Student: The target is an anti-sigma factor antagonist from Spirochaetota, possibly only one domain of it: MKYVLEEGKGSVTIKIEEELLNTQNSEELKTILNELYIKGNRQIEMDLSRVKATNSSGIGKILFFYKKLSEEGGSLKIKAISKDLKETFKLLRLDKLFNL
The starting binder is an antibody Fv, heavy and light chains, each numbered sequentially: VH: EVQLQQSGPELVQPGASVKISCKTSGYDFDDDFIHWVKQSHGKSLEWIGGILVSKGKTSYKQSFKDKATLTVDKSSSTAYMELNSLTSEDSAVYYCATIEDDYWGQGTLVTVSA VL: DILLTQSPAILSVSPGERVSFSCRASQSVIILLHWFQQRINGSPRLLIEYGSRLASGIPSRFSGSGSGTDFTLTINSVESEDIADYYCQQMMQLPITFGSGTKLEIK

Computed backbone of the complex, before any changes:
Amino acid sequence: MKYVLEEGKGSVTIKIEEELLNTQNSEELKTILNELYIKGNRQIEMDLSRVKATNSSGIGKILFFYKKLSEEGGSLKIKAISKDLKETFKLLRLDKLFNL
Amino acid sequence: EVQLQQSGPELVQPGASVKISCKTSGYDFDDDFIHWVKQSHGKSLEWIGGILVSKGKTSYKQSFKDKATLTVDKSSSTAYMELNSLTSEDSAVYYCATIEDDYWGQGTLVTVSA
Amino acid sequence: DILLTQSPAILSVSPGERVSFSCRASQSVIILLHWFQQRINGSPRLLIEYGSRLASGIPSRFSGSGSGTDFTLTINSVESEDIADYYCQQMMQLPITFGSGTKLEIK
């Protein structure tokens, strides 16, 4: 999976450089998020501006880490999102969860 | 005040079509989906589909794809659901609802009888 | 499709009692499980979103817990106005689905 990490003050941003977040690369996303978590990151931002479509596996990985970080006093935020993906999020009420 | 006002009850013959309206007010729904839900007597709620108000983009449950047609008229702030080729299995209360504020219309009773 | 199984079908309790409603999903919905109330002749009303988040304007006697496949709605002290049907709903994947419901009755 193509991605870029940017470190900020007290947070890390993962930018997904894929147009499709599918079952295979969402497992890779899970691995990357686990590595960030093991390194002690608790404030993670996602840039999904290049992602046009996903499935329940991709959404599931994002939600699993949202829940995991929230339970430990951290956060998972969506910094940017494509128009097409945002419509999918609105259909499933995910836009309210992430304040999009 | 946000309101979803649905059209009144319908008594129709088998094989007919019916078009239910859902007039929205009190909020800008352009970026929202309007969802439609079926509730047969004594049964649970069943999602039919949703329509994105700004674009008219639709998503349907597969079993309703050939039964229901969702449209929106932005100039009147009204969403519509048309049910075609009605049978007794289509007799139900039909609701429209928003995602944004979790508001529901009052329901529209459709009765299909000979 | 994700099947939501609610139990029991009917709860019959006295005013002031604590009552719990169960919803079990056929596969994980993580936290995308919402609870609705429907009074007789009324439209559904959102009570709990995302498994545990109290919806705006809902009395604090209502609470939700659980994640994954097993979810619970609780009323800590039942009031007469709580007589209704209660439904769970998942939005983890399309099609959106609802549980079969639990009817709350007052003895």
Everything here about structure or binding comes from a structure prediction model; no assay has measured any of it.
The first candidate makes two swaps, heavy L52→V in CDR-H2 and light Q93→R in CDR-L3. L52 packs against target E87, while Q93 only grazes target S56. What's the predicted verdict on binding?

Tutor: Unfavorable: weaker binding is predicted, so the starting design remains the best design so far. V52 has no lasting contact with the target, and R93 on the light chain still only grazes S56. Nearby, heavy K57 loses its salt bridge with target E87. Valine is shorter than leucine, which may be why E87 goes out of reach, but the two swaps can't be judged separately.

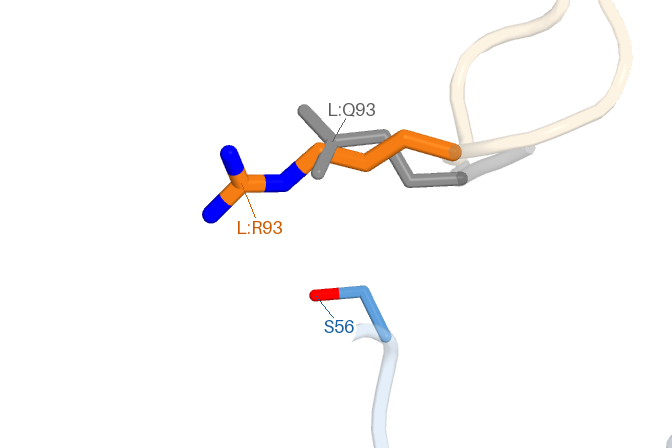
Close-up of light Q93→R, with the old side chain in gray, the new one in orange and target S56 in blue. In every panel, a dashed line is a polar contact in that particular model; the discussion ignores those that don't recur across predictions.

Student: Next, light L94→V in CDR-L3, on its own. L94 packs on target L91 and L92. Would this be a step backward?

Tutor: No, more like standing still: predicted binding is about the same, and the swap isn't carried forward. V94 keeps L91 but gives up L92. On the heavy chain, E100 gains packing on target R93 just as I99 loses it. Valine is smaller but still greasy, which probably preserves enough of the contact.

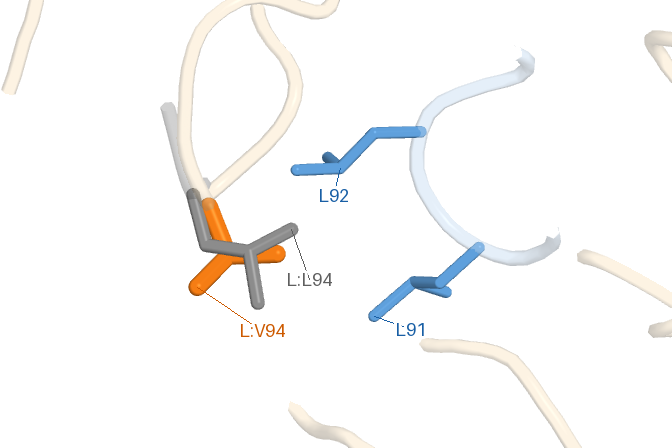
Close-up of light L94→V, with target L91 and L92.

Student: The same position gets a bigger side chain in the next candidate, light L94→F, together with light R53→I in CDR-L2. R53 makes only a slight contact with target K96. Does this variant lose affinity?

Tutor: Yes, the model expects affinity to be lost, and the best design so far stands. F94 holds L91 but not L92, and I53 has no steady contact. Heavy K57 also loses its salt bridge with E87, and light M92 its packing on target L63. Losing L92 can't be the whole story, since V94 lost it too at no predicted cost. With two swaps together, the cause stays open.

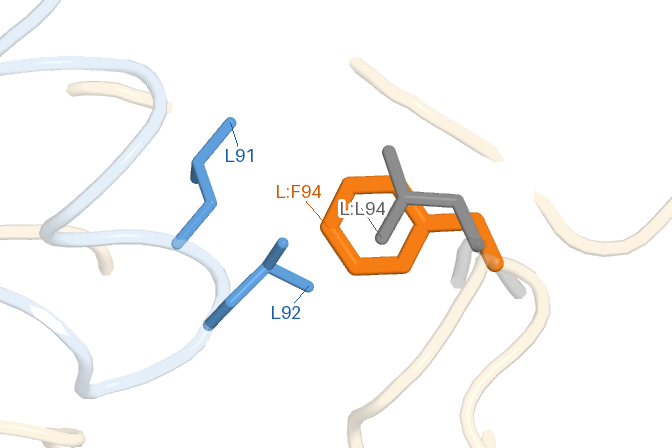
Close-up of light L94→F, with target L91 and L92.

Student: Now heavy D102→R, in CDR-H3. D102 sits at the edge of the interface, just brushing target R93. Relative to the best design so far, is this a tighter or a looser binder?

Tutor: Looser, and by a large margin in the predictions, so it is dropped. The model can't place the complex with any certainty, so there are no new contacts to read. A plausible reason is charge: the swap replaces a negative side chain near a positive target residue with another positive one.

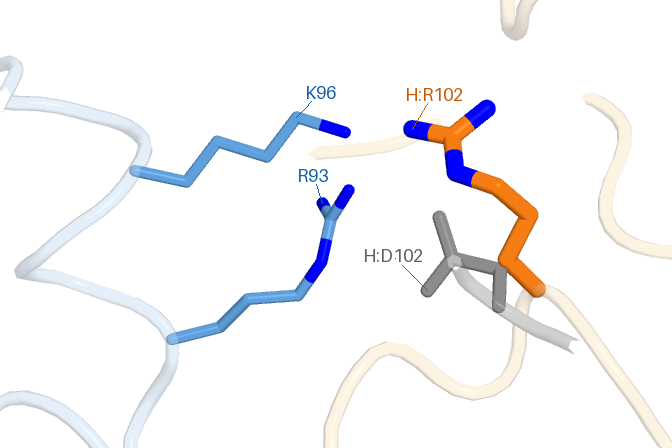
Close-up of heavy D102→R, with target R93 and K96.

Student: Next come heavy I99→V in CDR-H3 and light I30→F in CDR-L1. I99 packs on target L91 and R93 and makes a backbone H-bond to R93; I30 packs on target G60 and L63. What's the verdict?

Tutor: Unfavorable: binding is predicted to weaken, and neither swap is kept. V99 retains the backbone H-bond and the packing on R93 but loses L91. F30 still packs on G60 and L63. The smaller valine covering less of the target is one likely contributor, though the phenylalanine may share the blame.

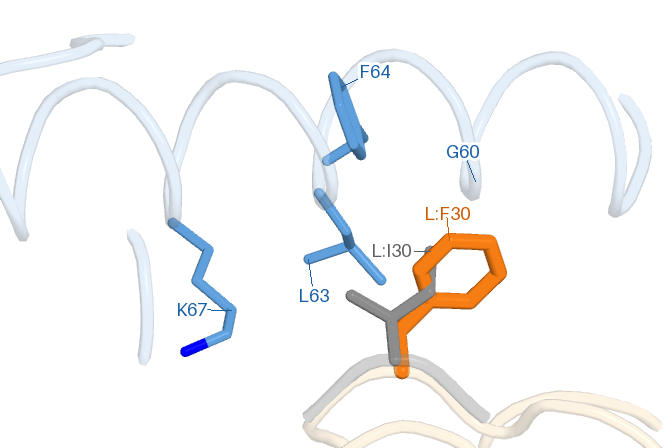
Close-up of light I30→F, with target G60, L63, F64 and K67.

Student: Heavy L52→V comes back, this time with light R53→G. The old contacts are as before: L52 on E87, and R53 lightly on K96. Is this a step backward?

Tutor: Yes, predicted binding worsens, and greatly. The best design so far is unchanged. The complex is modelled too uncertainly to say what either new residue touches, so the contacts offer no explanation. L52→V has now been in two losing candidates, but never alone.

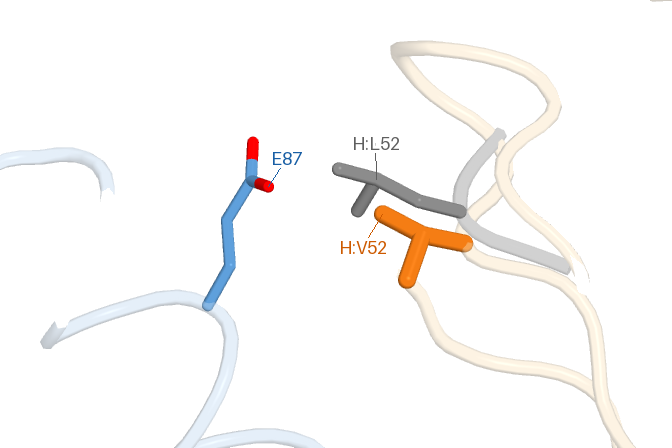
Close-up of heavy L52→V, with target E87.

Student: Heavy K55→Y, in CDR-H2, is a single swap. K55 forms a salt bridge with target E87 and packs on it, though it also sits near the like-charged K83. Does the variant lose affinity?

Tutor: Yes, a loss is predicted, and K55 stays. Y55 packs on both K83 and E87 and gains an H-bond to K83, but the salt bridge is gone. Over on the light chain, M92 no longer packs on L63. Tyrosine is uncharged, so it can't replace lysine's attraction to E87, and that probably matters more than the new H-bond.

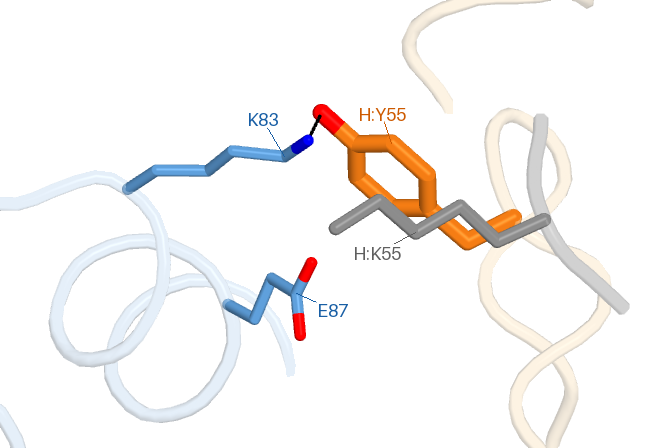
Close-up of heavy K55→Y, with target K83 and E87.

Student: Light M92→I, in CDR-L3, is another single swap. M92 packs on target S56, I59 and L63. Tighter or looser?

Tutor: Looser, according to the predictions, so M92 is retained. I92 packs only on L63, leaving S56 and I59 uncovered. Isoleucine is just as greasy but shorter than methionine, so reach is the likely shortfall.

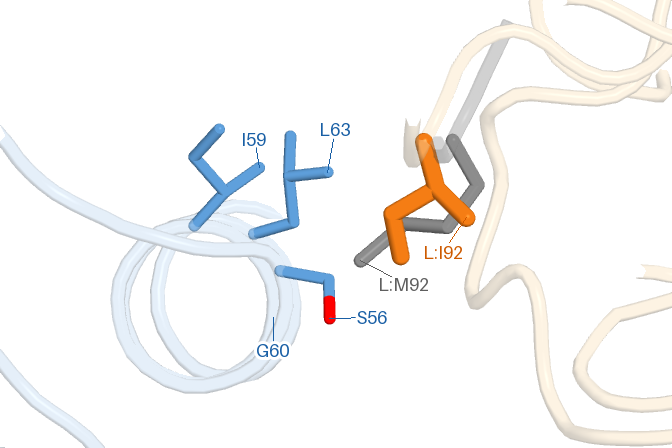
Close-up of light M92→I, with target S56, I59, G60 and L63.

Student: The next candidate pairs heavy F33→R in CDR-H1 with light I30→V. F33 packs on target K90 and L91, and I30 on G60 and L63. What's the verdict on this pair?

Tutor: Unfavorable: weaker binding is predicted, and the best design so far holds. R33 does gain a salt bridge with target D95 and an H-bond to the backbone of K90, but it no longer packs on L91. V30 keeps L63 and loses G60. Elsewhere, heavy D31 loses its backbone H-bond to K90, K57 its salt bridge with E87, and I99 its packing on R93. Putting a positive charge beside K90 may be part of the problem, but the swaps aren't separated.

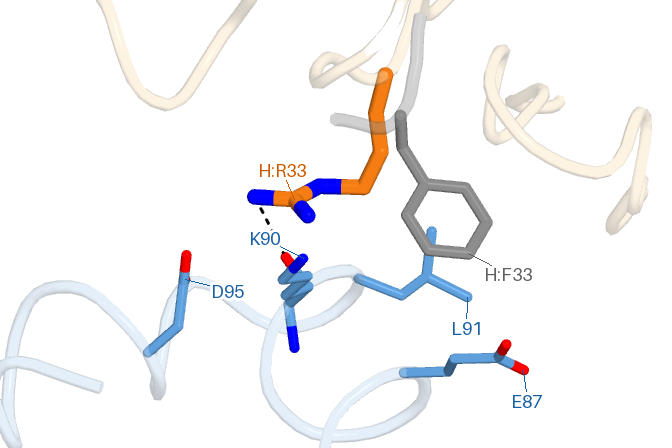
Close-up of heavy F33→R, with target E87, K90, L91 and D95.

Student: Then heavy E100→Q in CDR-H3 with light M92→F. E100 makes a backbone H-bond to target K96, but its side chain lies near the like-charged D95. M92 still covers S56, I59 and L63. A step backward?

Tutor: No, a step forward: binding is predicted to improve, and both swaps are carried into the new best design so far. Q100 now H-bonds to D95, and its backbone reaches R93 as well as K96. F92 keeps all of M92's contacts and adds G60. Removing a like charge and adding a larger greasy ring both make sense here, but the gain can't be divided between them.

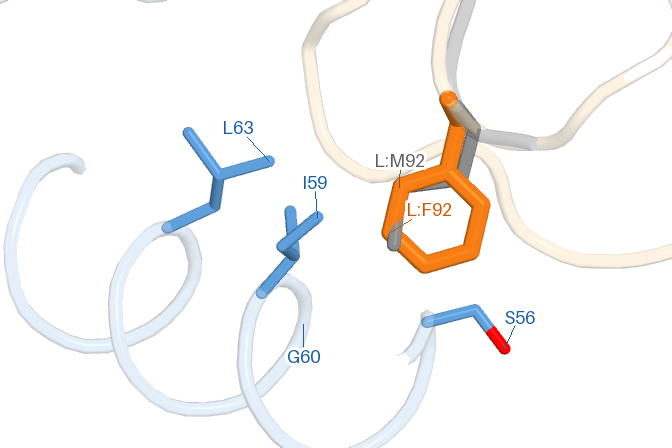
Close-up of light M92→F, with target S56, I59, G60 and L63.

Student: On that new base, light F92→D comes with heavy K55→V. F92 packs on S56, I59, G60 and L63, and K55 holds E87. Does this variant lose affinity?

Tutor: Yes, heavily, by the model's estimate, so F92 and K55 both stay. The predicted complex is too uncertain for its contacts to be read. Either swap could hurt: aspartate puts a charge against a mostly greasy patch, and valine can't form a salt bridge with E87. Nothing here tells us which matters more.

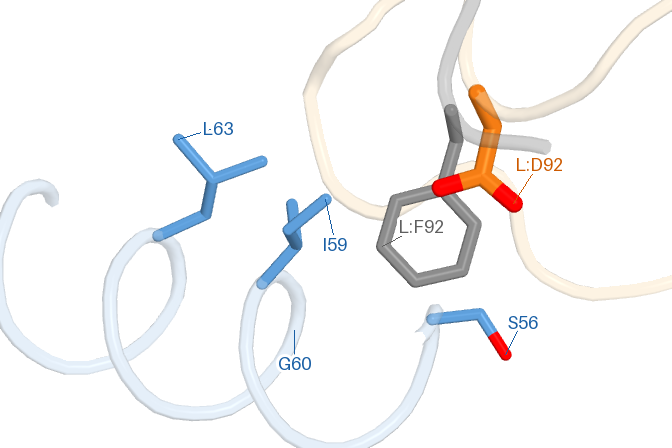
Close-up of light F92→D, with target S56, I59, G60 and L63.

Student: Heavy K57→E, in CDR-H2, is tried alone. K57 makes a salt bridge with target E87. Tighter or looser than the best design so far?

Tutor: Much looser, the predictions say, and K57 is kept. E57 now sits close to E87 with the same negative charge. Attraction has most likely become repulsion.

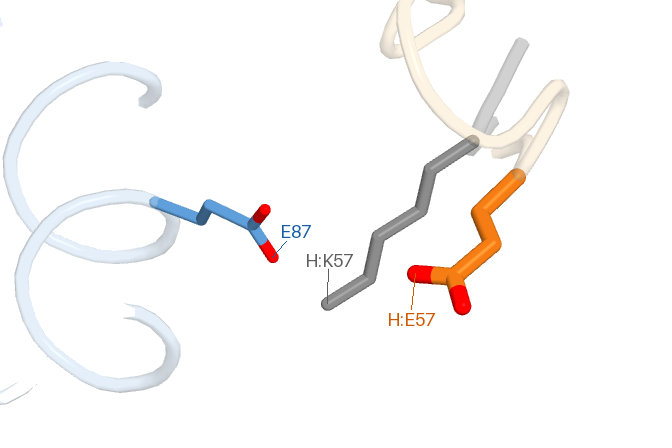
Close-up of heavy K57→E, with target E87.

Student: Two residues with no steady target contact change next: heavy V53→P in CDR-H2 and light A55→I in CDR-L2. What's the verdict?

Tutor: Favorable: stronger binding is predicted, and both swaps join the best design so far. Yet neither P53 nor I55 touches the target steadily, so the contacts don't explain the gain. Nor can it be assigned to one swap.

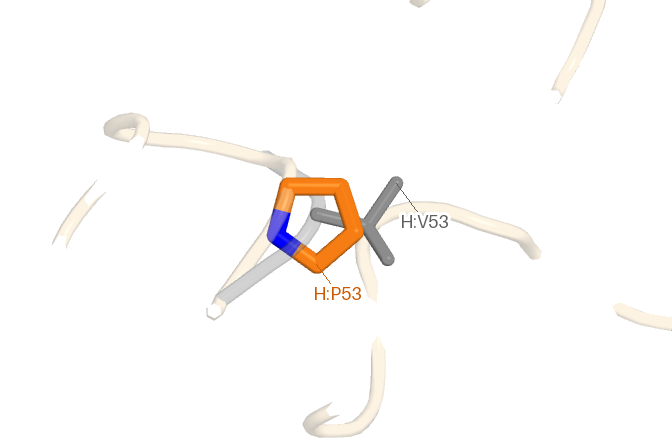
Close-up of heavy V53→P, with no target residue close enough to be drawn.

Student: Light M91→T, in CDR-L3, is a single swap. M91 packs on target L92 and R93. Would it be a step backward?

Tutor: No, a step forward in the predictions, and T91 is carried on. Its side chain H-bonds to the backbone of L92 while still packing on that residue. It gives up R93, where light H34 now packs instead, and heavy Q100 loses its backbone H-bond to R93. The likely benefit is polarity: threonine can make an H-bond that methionine can't.

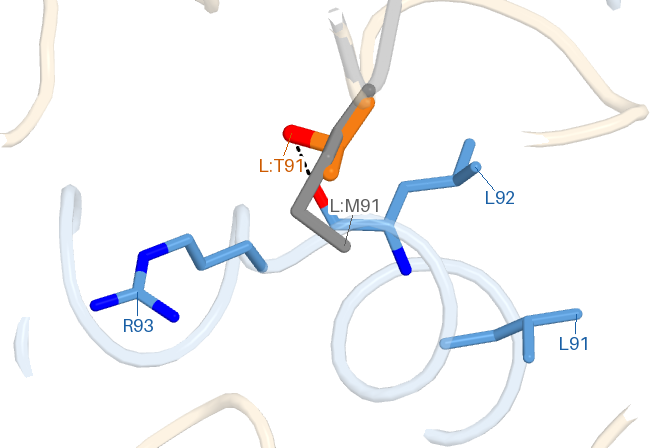
Close-up of light M91→T, with target L91, L92 and R93.

Student: Now heavy S54→E and heavy K57→R, both in CDR-H2. S54 has no steady contact, and K57 has its salt bridge with E87. Does this variant lose affinity?

Tutor: No, affinity is predicted to be about the same, so neither swap is carried forward. E54 forms a salt bridge with target K83 but sits near the like-charged E87. R57 keeps the salt bridge with E87, packs on it and adds an H-bond to T88. Meanwhile K55 loses its contacts with E87, and Q100 its backbone H-bond to K96. Gains and losses may simply cancel.

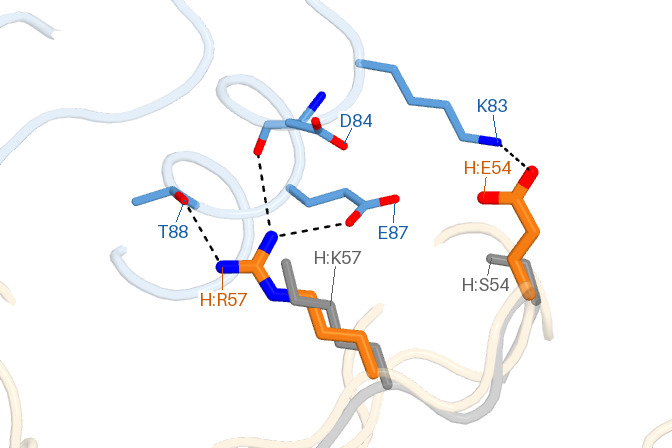
Close-up of heavy K57→R and S54→E, with target K83, D84, E87 and T88.

Student: Heavy K55→Y returns, now with light L94→F. K55 packs on K83 and E87 and forms the salt bridge with E87; L94 packs on L91 and L92. Tighter or looser?

Tutor: Looser by a wide margin, the model predicts, and both swaps are rejected. Y55 H-bonds to K83 and packs on K83 and E87, but again has no salt bridge. F94 does pack on both leucines this time. Heavy I99 gains L91 and light T91 gains R93, while heavy S59 loses L91 and light Y50 loses R93. The missing charge at position 55 is a likely factor; what F94 adds is unclear.

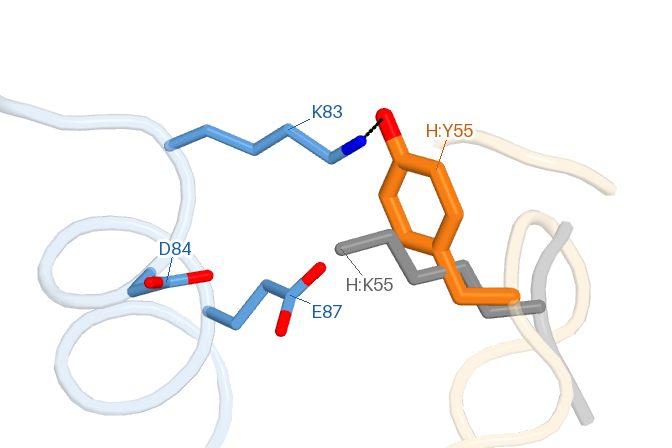
Close-up of heavy K55→Y, with target K83, D84 and E87.

Student: So which design finishes as the overall best?

Tutor: The one that took on light M91→T. It also carries heavy V53→P and E100→Q and light A55→I and M92→F, and is predicted to bind far better than the starting design.
The final sequences, heavy and light: VH: EVQLQQSGPELVQPGASVKISCKTSGYDFDDDFIHWVKQSHGKSLEWIGGILPSKGKTSYKQSFKDKATLTVDKSSSTAYMELNSLTSEDSAVYYCATIQDDYWGQGTLVTVSA VL: DILLTQSPAILSVSPGERVSFSCRASQSVIILLHWFQQRINGSPRLLIEYGSRLISGIPSRFSGSGSGTDFTLTINSVESEDIADYYCQQTFQLPITFGSGTKLEIK

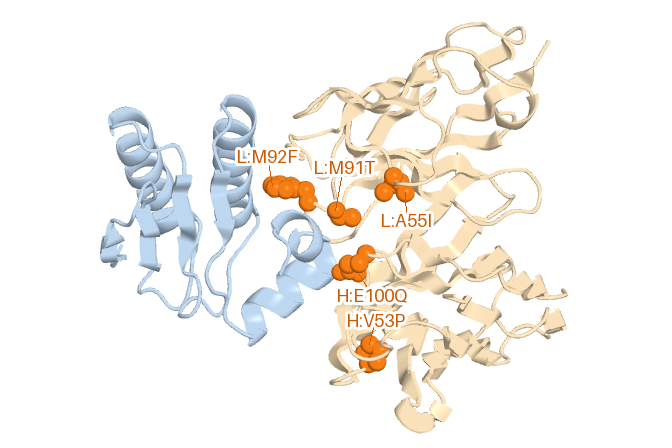
The whole final complex, with the target in pale blue, the binder in pale orange and the side chains that differ from the start as orange spheres.

Student: What, then, does this target want from a binder?

Tutor: The predictions favor a greasy light chain facing S56, I59, G60 and L63. Position 92 needs a side chain with reach: isoleucine alone did worse than methionine, and phenylalanine came with a gain, though alongside E100→Q. Light I30, I31 and L32 extend that greasy contact. At light 94, leucine or valine serves, while phenylalanine appeared only in losing pairs. Light 91 favors threonine, small and polar, against the backbone of L92.

On the heavy chain, E87 wants positive charge. Position 57 should be lysine or perhaps arginine, never glutamate, and position 55 is best left as lysine. L52 and F33 look worth keeping, though they were only changed alongside other residues. At the end of the target's interface, near D95, neutral glutamine at heavy 100 looks better suited than glutamate, again with shared credit. Heavy D102 should not become arginine.

Above all, avoid matching the target's charges with like ones, or trading a salt bridge for a lone H-bond. And leave room for surprises: heavy P53 and light I55 arrived with a predicted gain that no contact explains.